Student: What is the target, and where does the binder sit?

Tutor: It is a multi-ubiquitin domain-containing protein from Bradyrhizobium, possibly a single domain of it. A helical minibinder lies across several strands and their neighbouring loops. All structures and binding effects here are computed, not measured.

Student: The target sequence is MTSQAIEDTEKKPDDHGKDFVEVSIDGKPKSIHRGSYTLPDLKQALGVDASLDLDVIEKDGAFHTIGDNERTTVKEGEKFISHVKKGGSS

The starting binder is DNGFTKKEIKAIRAILEPILATLMGIINMLFYELGEAEEKEAAGIGVKKARKKAKRLRRKLRRVFKIFLRLADIYYSLKAQ

Folding the sequences together gives this model.
């Protein structure tokens, strides 16, 4: 009965929470899986409506609007903001 | 020991919620205006003026967003006893 032990991964000193990182979306803390995301997947993980733009906040405080074909590597402490699409020609 | 009660947290959040909503509305308006300025710059229409306006709008966005984040941190960090 013990011969079929399920893989008990070693304790994670970075712990299992390191597969999940805390980020901020519109000021709200949220736990999502670390790693690379397409924009649609990132919006879904953050709970952002598909019609909105999504920016990541860079180290210098600048806003980087994530492009439609841009992949984003999510790691601990990332700050995201959603907003209406920027104005201009429709 | 000097933490807030559930009732106090509710009251503080009720005050912060409309403020946060207003700040987000301002942020969205600023992003909309920034996009207009950036589009004019890219199209070569009044490039100097458009670039100057975009720079001013980015500064306002940073300032407003900083205030928004500070208040959001208070909102989401409140813990009941």
């Amino acid at each position: 009965m013990t011969s079929q032990a399920i893989e008990d991964t070693e304790k994670k000193p970075d712990d299992h929470g390191k597969d999940f990182v805390e980020v901020s979306i519109d000021g709200k803390p949220k736990s999502i899986h670390r790693g690379s995301y397409t924009l649609p997947d990132l919006k879904q993980a953050l709970g952002v409506d598909a019609s909105l733009d999504l920016d990541v906040i860079e180290k210098d405080g600048a806003f980087h609007t994530i492009g439609d074909n841009e992949r984003t590597t999510v790691k601990e402490g990332e700050k995201f903001i959603s907003h209406v699409k920027k104005g201009g020609s429709s | 020991d000097n933490g807030f009660t559930k009732k106090e947290i509710k009251a503080i959040r009720a005050i912060l919620e409309p403020i946060l909503a207003t700040l987000m509305g301002i942020i969205n308006m600023l992003f909309y205006e920034l996009g207009e300025a950036e589009e004019k710059e890219a199209a070569g229409i009044g490039v100097k003026k458009a670039r100057k306006k975009a720079k001013r709008l980015r500064r306002k966005l940073r300032r407003v967003f900083k205030i928004f984040l500070r208040l959001a941190d208070i909102y989401y960090s409140l813990k009941a006893q």

Each round edits the reference, the best design so far. What about the swap L34Y, where binder L34 in helix 1 only grazes target K86?

Tutor: It is expected to enhance affinity and becomes the reference. Y34 rests against target F63, probably an aromatic pairing. Binder R58 gains a hydrogen bond to F63's backbone and E39 a salt bridge to target K86, though M24 and I27 lose their contacts.

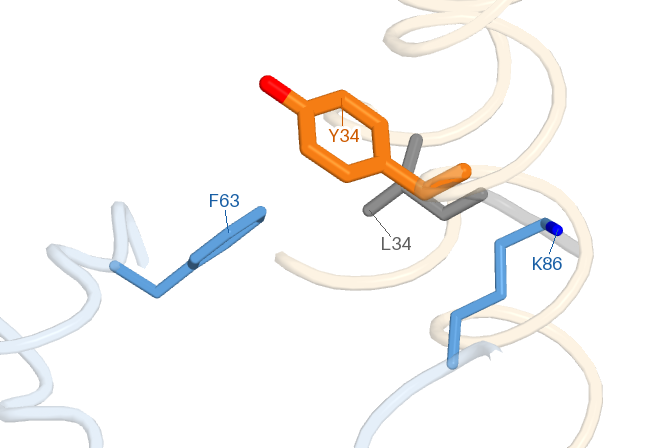
L34Y near target F63 and K86, with the old side chain gray, the new one orange and target residues blue. In every panel, a dashed line is a polar contact in that particular model; only those that persist from model to model count as bonds in the text.

Student: Next is E39F/Y76L. Binder E39 pairs with target K86, and Y76 covers target G27, K28 and P29.

Tutor: This is expected to reduce affinity sharply. F39 trades the salt bridge for contact with target G88, and L76 misses G27. Either loss could be responsible.

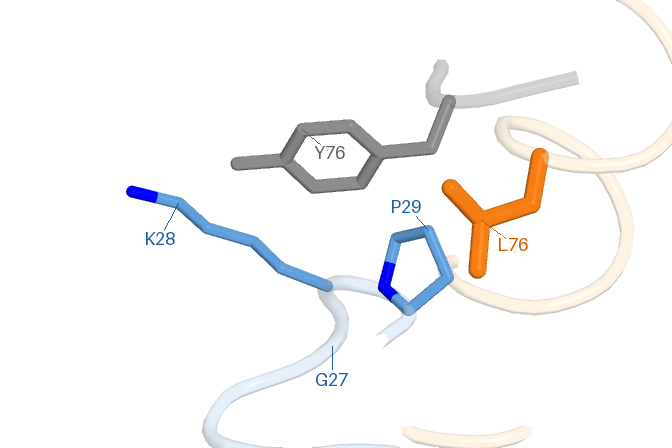
Y76L beside target G27, K28 and P29.

Student: And R62Q/Y76L? Binder R62, in helix 2, touches target D60 and G61, with Y76 as before.

Tutor: Again, a large reduction in affinity is expected. Q62 meets target G61 and A62, while L76 keeps only P29. Y76L is common to both rounds, which suggests the broad ring matters, but it isn't tested alone.

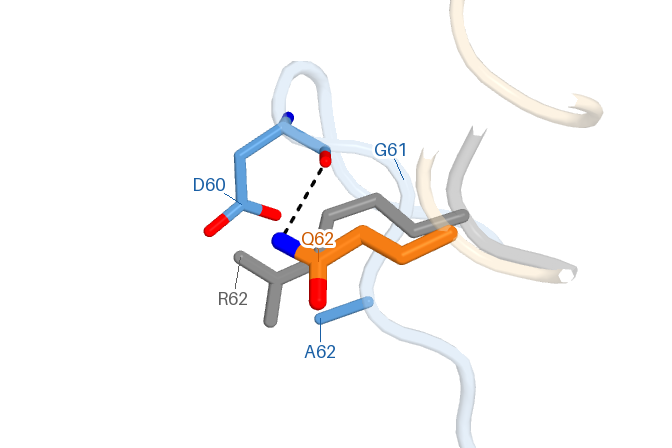
R62Q beside target D60, G61 and A62.

Student: What of N28Q? Binder N28 leans on target H83 and hydrogen bonds to the backbone of V84.

Tutor: We expect enhanced affinity, so this is the new reference. Q28 keeps H83 but bonds to the backbone of target S82, and binder M24 regains target D26. The longer amide probably reaches the strand more comfortably.

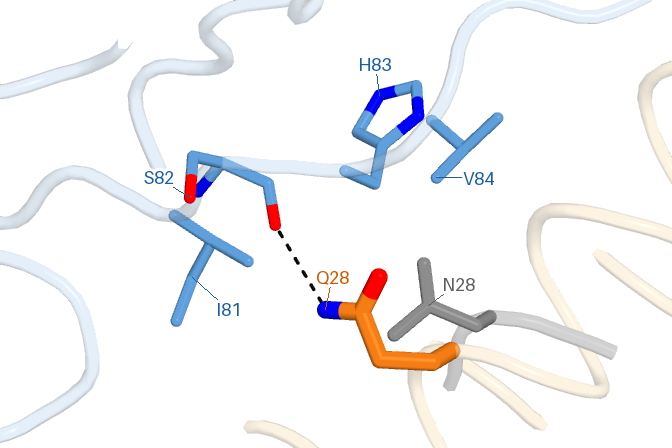
N28Q among target I81, S82, H83 and V84.

Student: How about Y34L/V64I? Binder Y34 sits on target F63, and V64 has no lasting contact.

Tutor: Affinity is expected to hold steady, and the reference stays. Neither new residue holds onto the target, and binder R58 loses its hydrogen bond. Binder M24 and F31 pick up target I81, perhaps compensating, so Y34 looks dispensable in this setting.

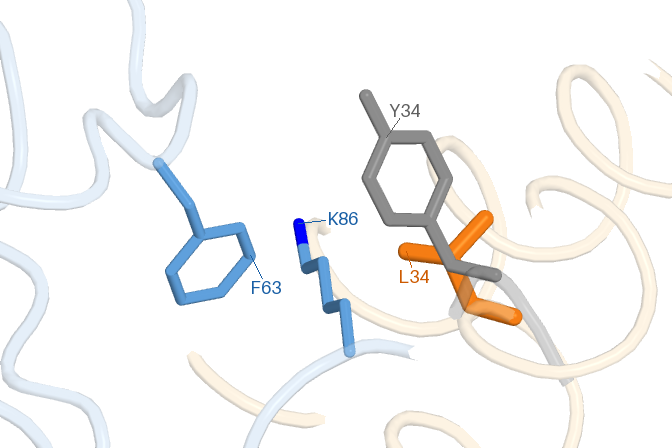
Y34L near target F63 and K86.

Student: Then E38K/L69F? Binder E38 makes no stable contact, while L69 touches target I57 and K79.

Tutor: The pair is expected to enhance affinity and is carried forward. F69 adds target I81, as does binder F31, and binder D73 forms a salt bridge with K79. The ring plausibly fills this hydrophobic patch better. K38 stays clear of the target, but its charge could contribute, so neither swap gets sole credit.

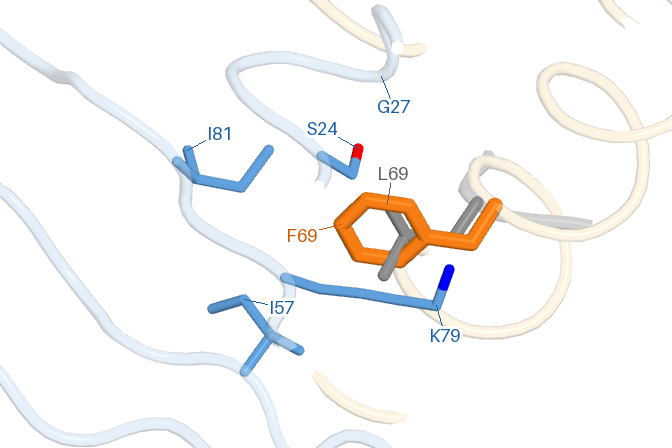
L69F among target S24, G27, I57, K79 and I81.

Student: What does R62K do where binder R62 meets target D60 and G61?

Tutor: No real change in affinity is expected, so R62 stays. K62 keeps both neighbours and forms a salt bridge with D60. Such a pair on a loop may gain little over contact with water.

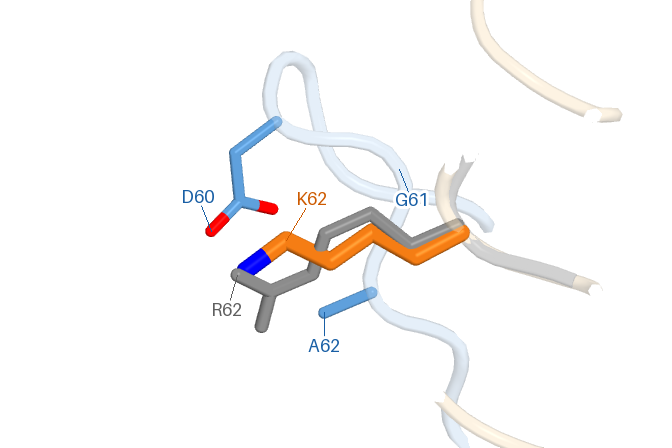
R62K beside target D60, G61 and A62.

Student: Consider F65N/K66E. Binder F65 lies on target I57, G61, F63 and I81, and K66 touches target D60.

Tutor: Expected affinity is about the same, and the pair isn't kept. N65 loses F63 and I81 but hydrogen bonds to G61's backbone, while E66 still touches D60. That bond and new packing elsewhere, including binder I27 on I81, may offset the missing ring.

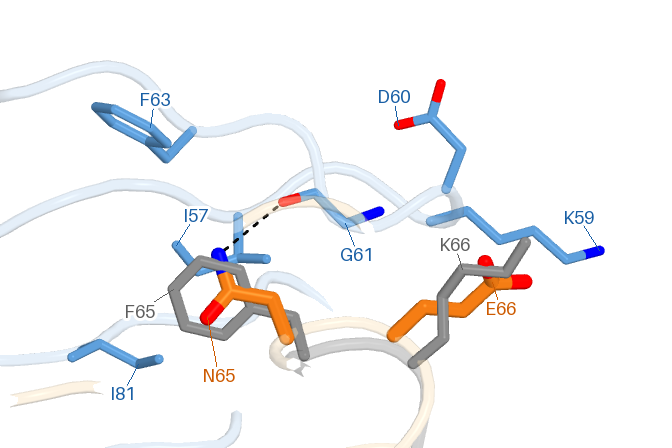
F65N/K66E near target I57, K59, D60, G61, F63 and I81.

Student: And R62E, reversing the binder's charge beside target D60 and G61?

Tutor: It is expected to leave affinity essentially unchanged, so the reference stands. E62 leaves D60 for target A62 and keeps G61. Apparently the side chain can avoid the like charge at little cost.

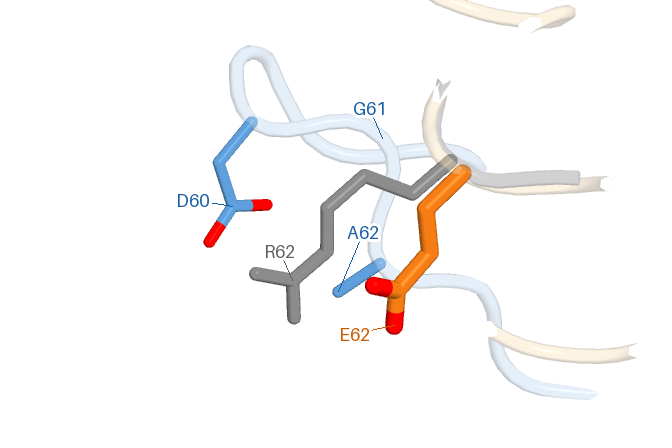
R62E beside target D60, G61 and A62.

Student: What about F68W? Binder F68 rests on target D26 and G27.

Tutor: That swap is expected to reduce affinity and is dropped. W68 touches the same residues, so the contacts don't explain it. The larger ring may fit awkwardly against the loop.

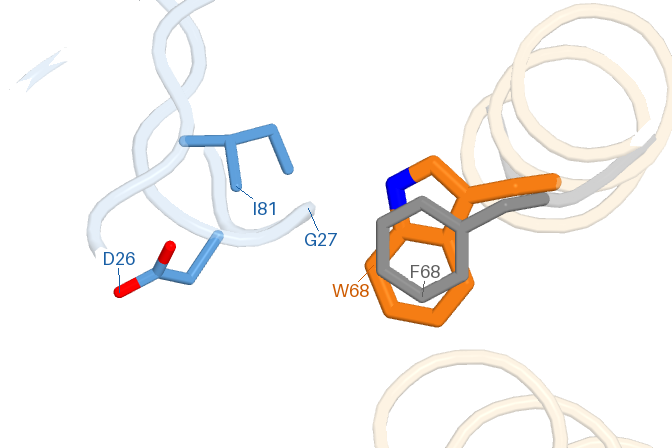
F68W near target D26, G27 and I81.

Student: Now E36K/R62E. Binder E36 touches target K86, and R62 lies against target D60 and G61.

Tutor: Little effect on affinity is expected, and neither is kept. K36 still touches K86, though binder E39 loses packing there, and E62 again shifts toward A62. Neither position seems to demand a particular charge.

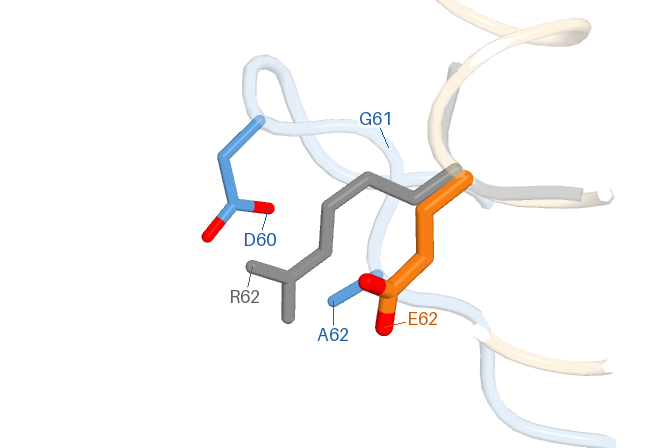
R62E next to target D60, G61 and A62.

Student: And F68L, at the binder ring that sits on target D26 and G27?

Tutor: Affinity is expected to stay level, so F68 remains. L68 only brushes G27 and target I81, and the salt bridge from binder D73 to target K79 disappears. This position seems to tolerate less bulk better than more.

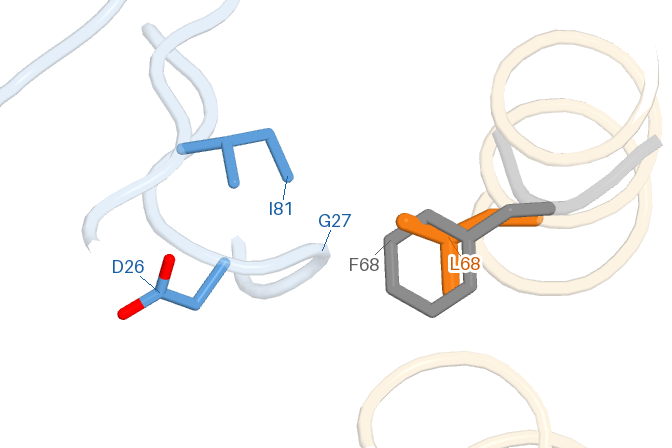
F68L near target D26, G27 and I81.

Student: What follows from Q28T? Binder Q28 bonds to target S82's backbone and touches H83.

Tutor: Reduced affinity is the expectation, so we keep Q28. T28 has no lasting target contact, and binder F31 loses target I81. Threonine is probably too short to reach the backbone that both amides bond to.

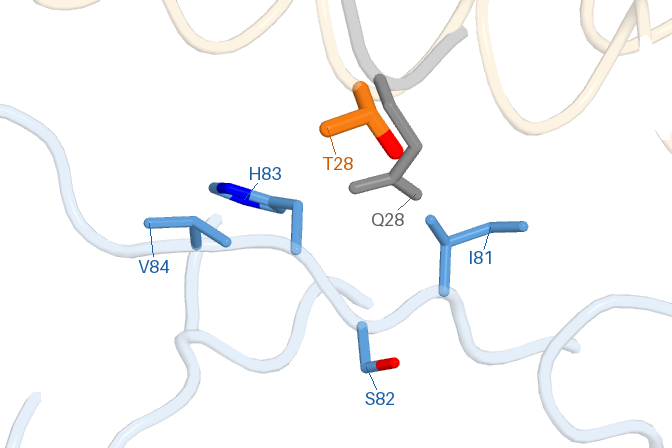
Q28T among target I81, S82, H83 and V84.

Student: How does E36D fare, given binder E36's contact with target K86?

Tutor: It is expected to be neutral for affinity and isn't adopted. D36 gains a salt bridge with K86, but binder E39 loses its packing there and its hydrogen bond to target G87. The changes may cancel.

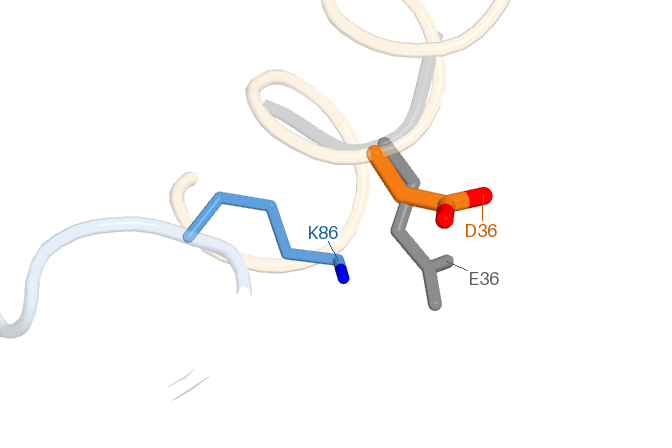
E36D beside target K86.

Student: What about R58M? Binder R58 lies against target F63 and hydrogen bonds to its backbone.

Tutor: Expect a steep reduction in affinity, so R58 stays. M58 still touches F63 but cannot make that bond. Binder Y34 also loses F63, R62 loses target D60, and F65 loses target G61. Arginine probably organizes this whole area, since losing its bond in the Y34L/V64I round carried no clear predicted cost.

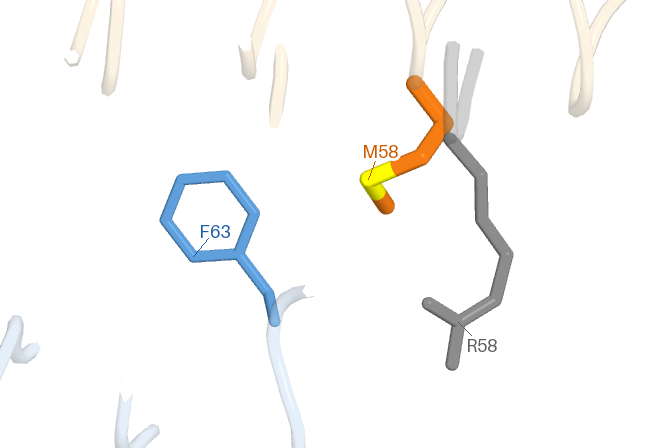
R58M beside target F63.

Student: And F65L, where binder F65 spans target I57, G61, F63 and I81?

Tutor: Comparable affinity is expected, leaving the reference as it is. L65 retains all but G61, and binder M24 gains I81. Leucine seems to cover the hydrophobic surface adequately.

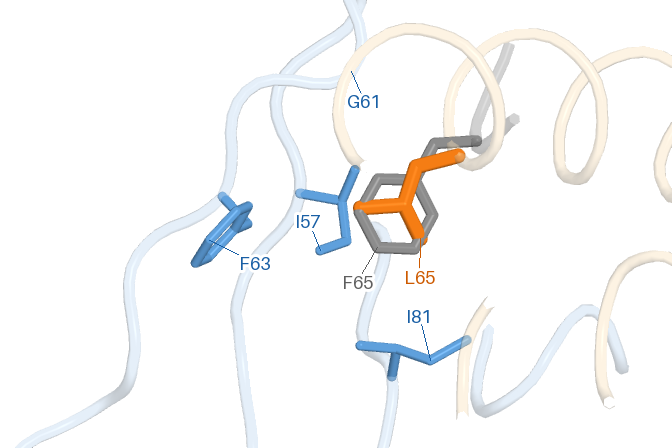
F65L among target I57, G61, F63 and I81.

Student: Then E39D? Binder E39 has a salt bridge with target K86 and a hydrogen bond to G87's backbone.

Tutor: Affinity isn't expected to shift appreciably, and E39 remains. The shorter D39 keeps the G87 bond but loses K86, suggesting that the salt bridge is optional.

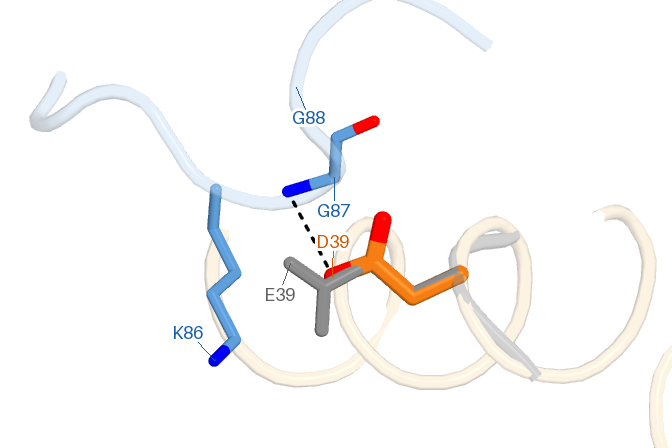
E39D near target K86, G87 and G88, with the old binder laid onto the new pose.

Student: What about L61S? Binder L61 rests on target F63.

Tutor: This is expected to make little difference to affinity and isn't kept. S61 merely skims target G61 and F63. Binder F31, Y34, R58 and F65 may already cover that ring well enough.

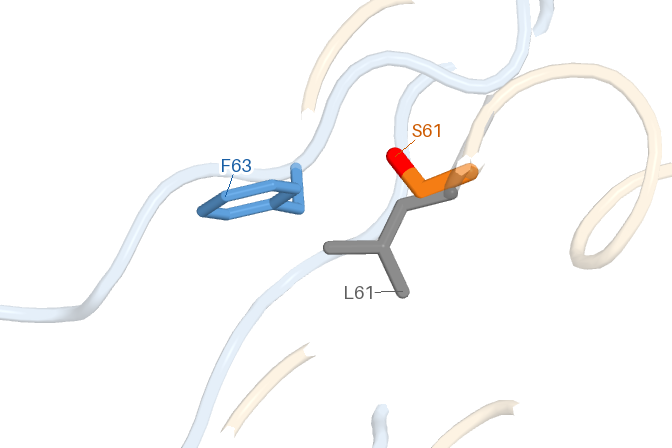
L61S beside target F63.

Student: Which design comes out best overall?

Tutor: The one carrying L34Y/N28Q/E38K/L69F. It is expected to enhance affinity greatly over the start, and its interface is predicted with confidence.

Its sequence is DNGFTKKEIKAIRAILEPILATLMGIIQMLFYEYGEAKEKEAAGIGVKKARKKAKRLRRKLRRVFKIFFRLADIYYSLKAQ

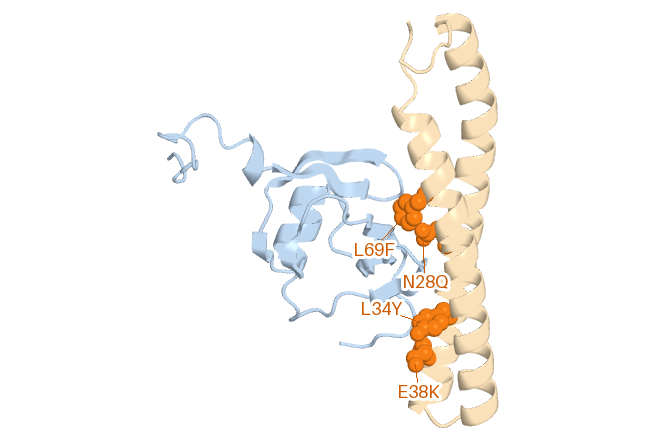
The final complex, with the target pale blue, the binder pale orange and side chains that differ from the start as orange spheres.

Student: So what does this target want from a binder?

Tutor: The predictions favor covering the hydrophobic strand surface of target I57, F63 and I81, here with binder F31, Y34, F65 and F69, although 34 and 65 allow alternatives. They also favor long polar side chains that reach target backbone: glutamine at binder 28 for S82, and arginine at 58 for F63. Tyrosine at binder 76, over target K28 and P29, looks worth keeping, on less direct evidence.

Charge at binder 36 and 62 looks flexible, and extra salt bridges to target D60 or K86 bring no predicted gain. The swaps to avoid are threonine at 28, methionine at 58, tryptophan at 68, and Y76L paired with E39F or R62Q.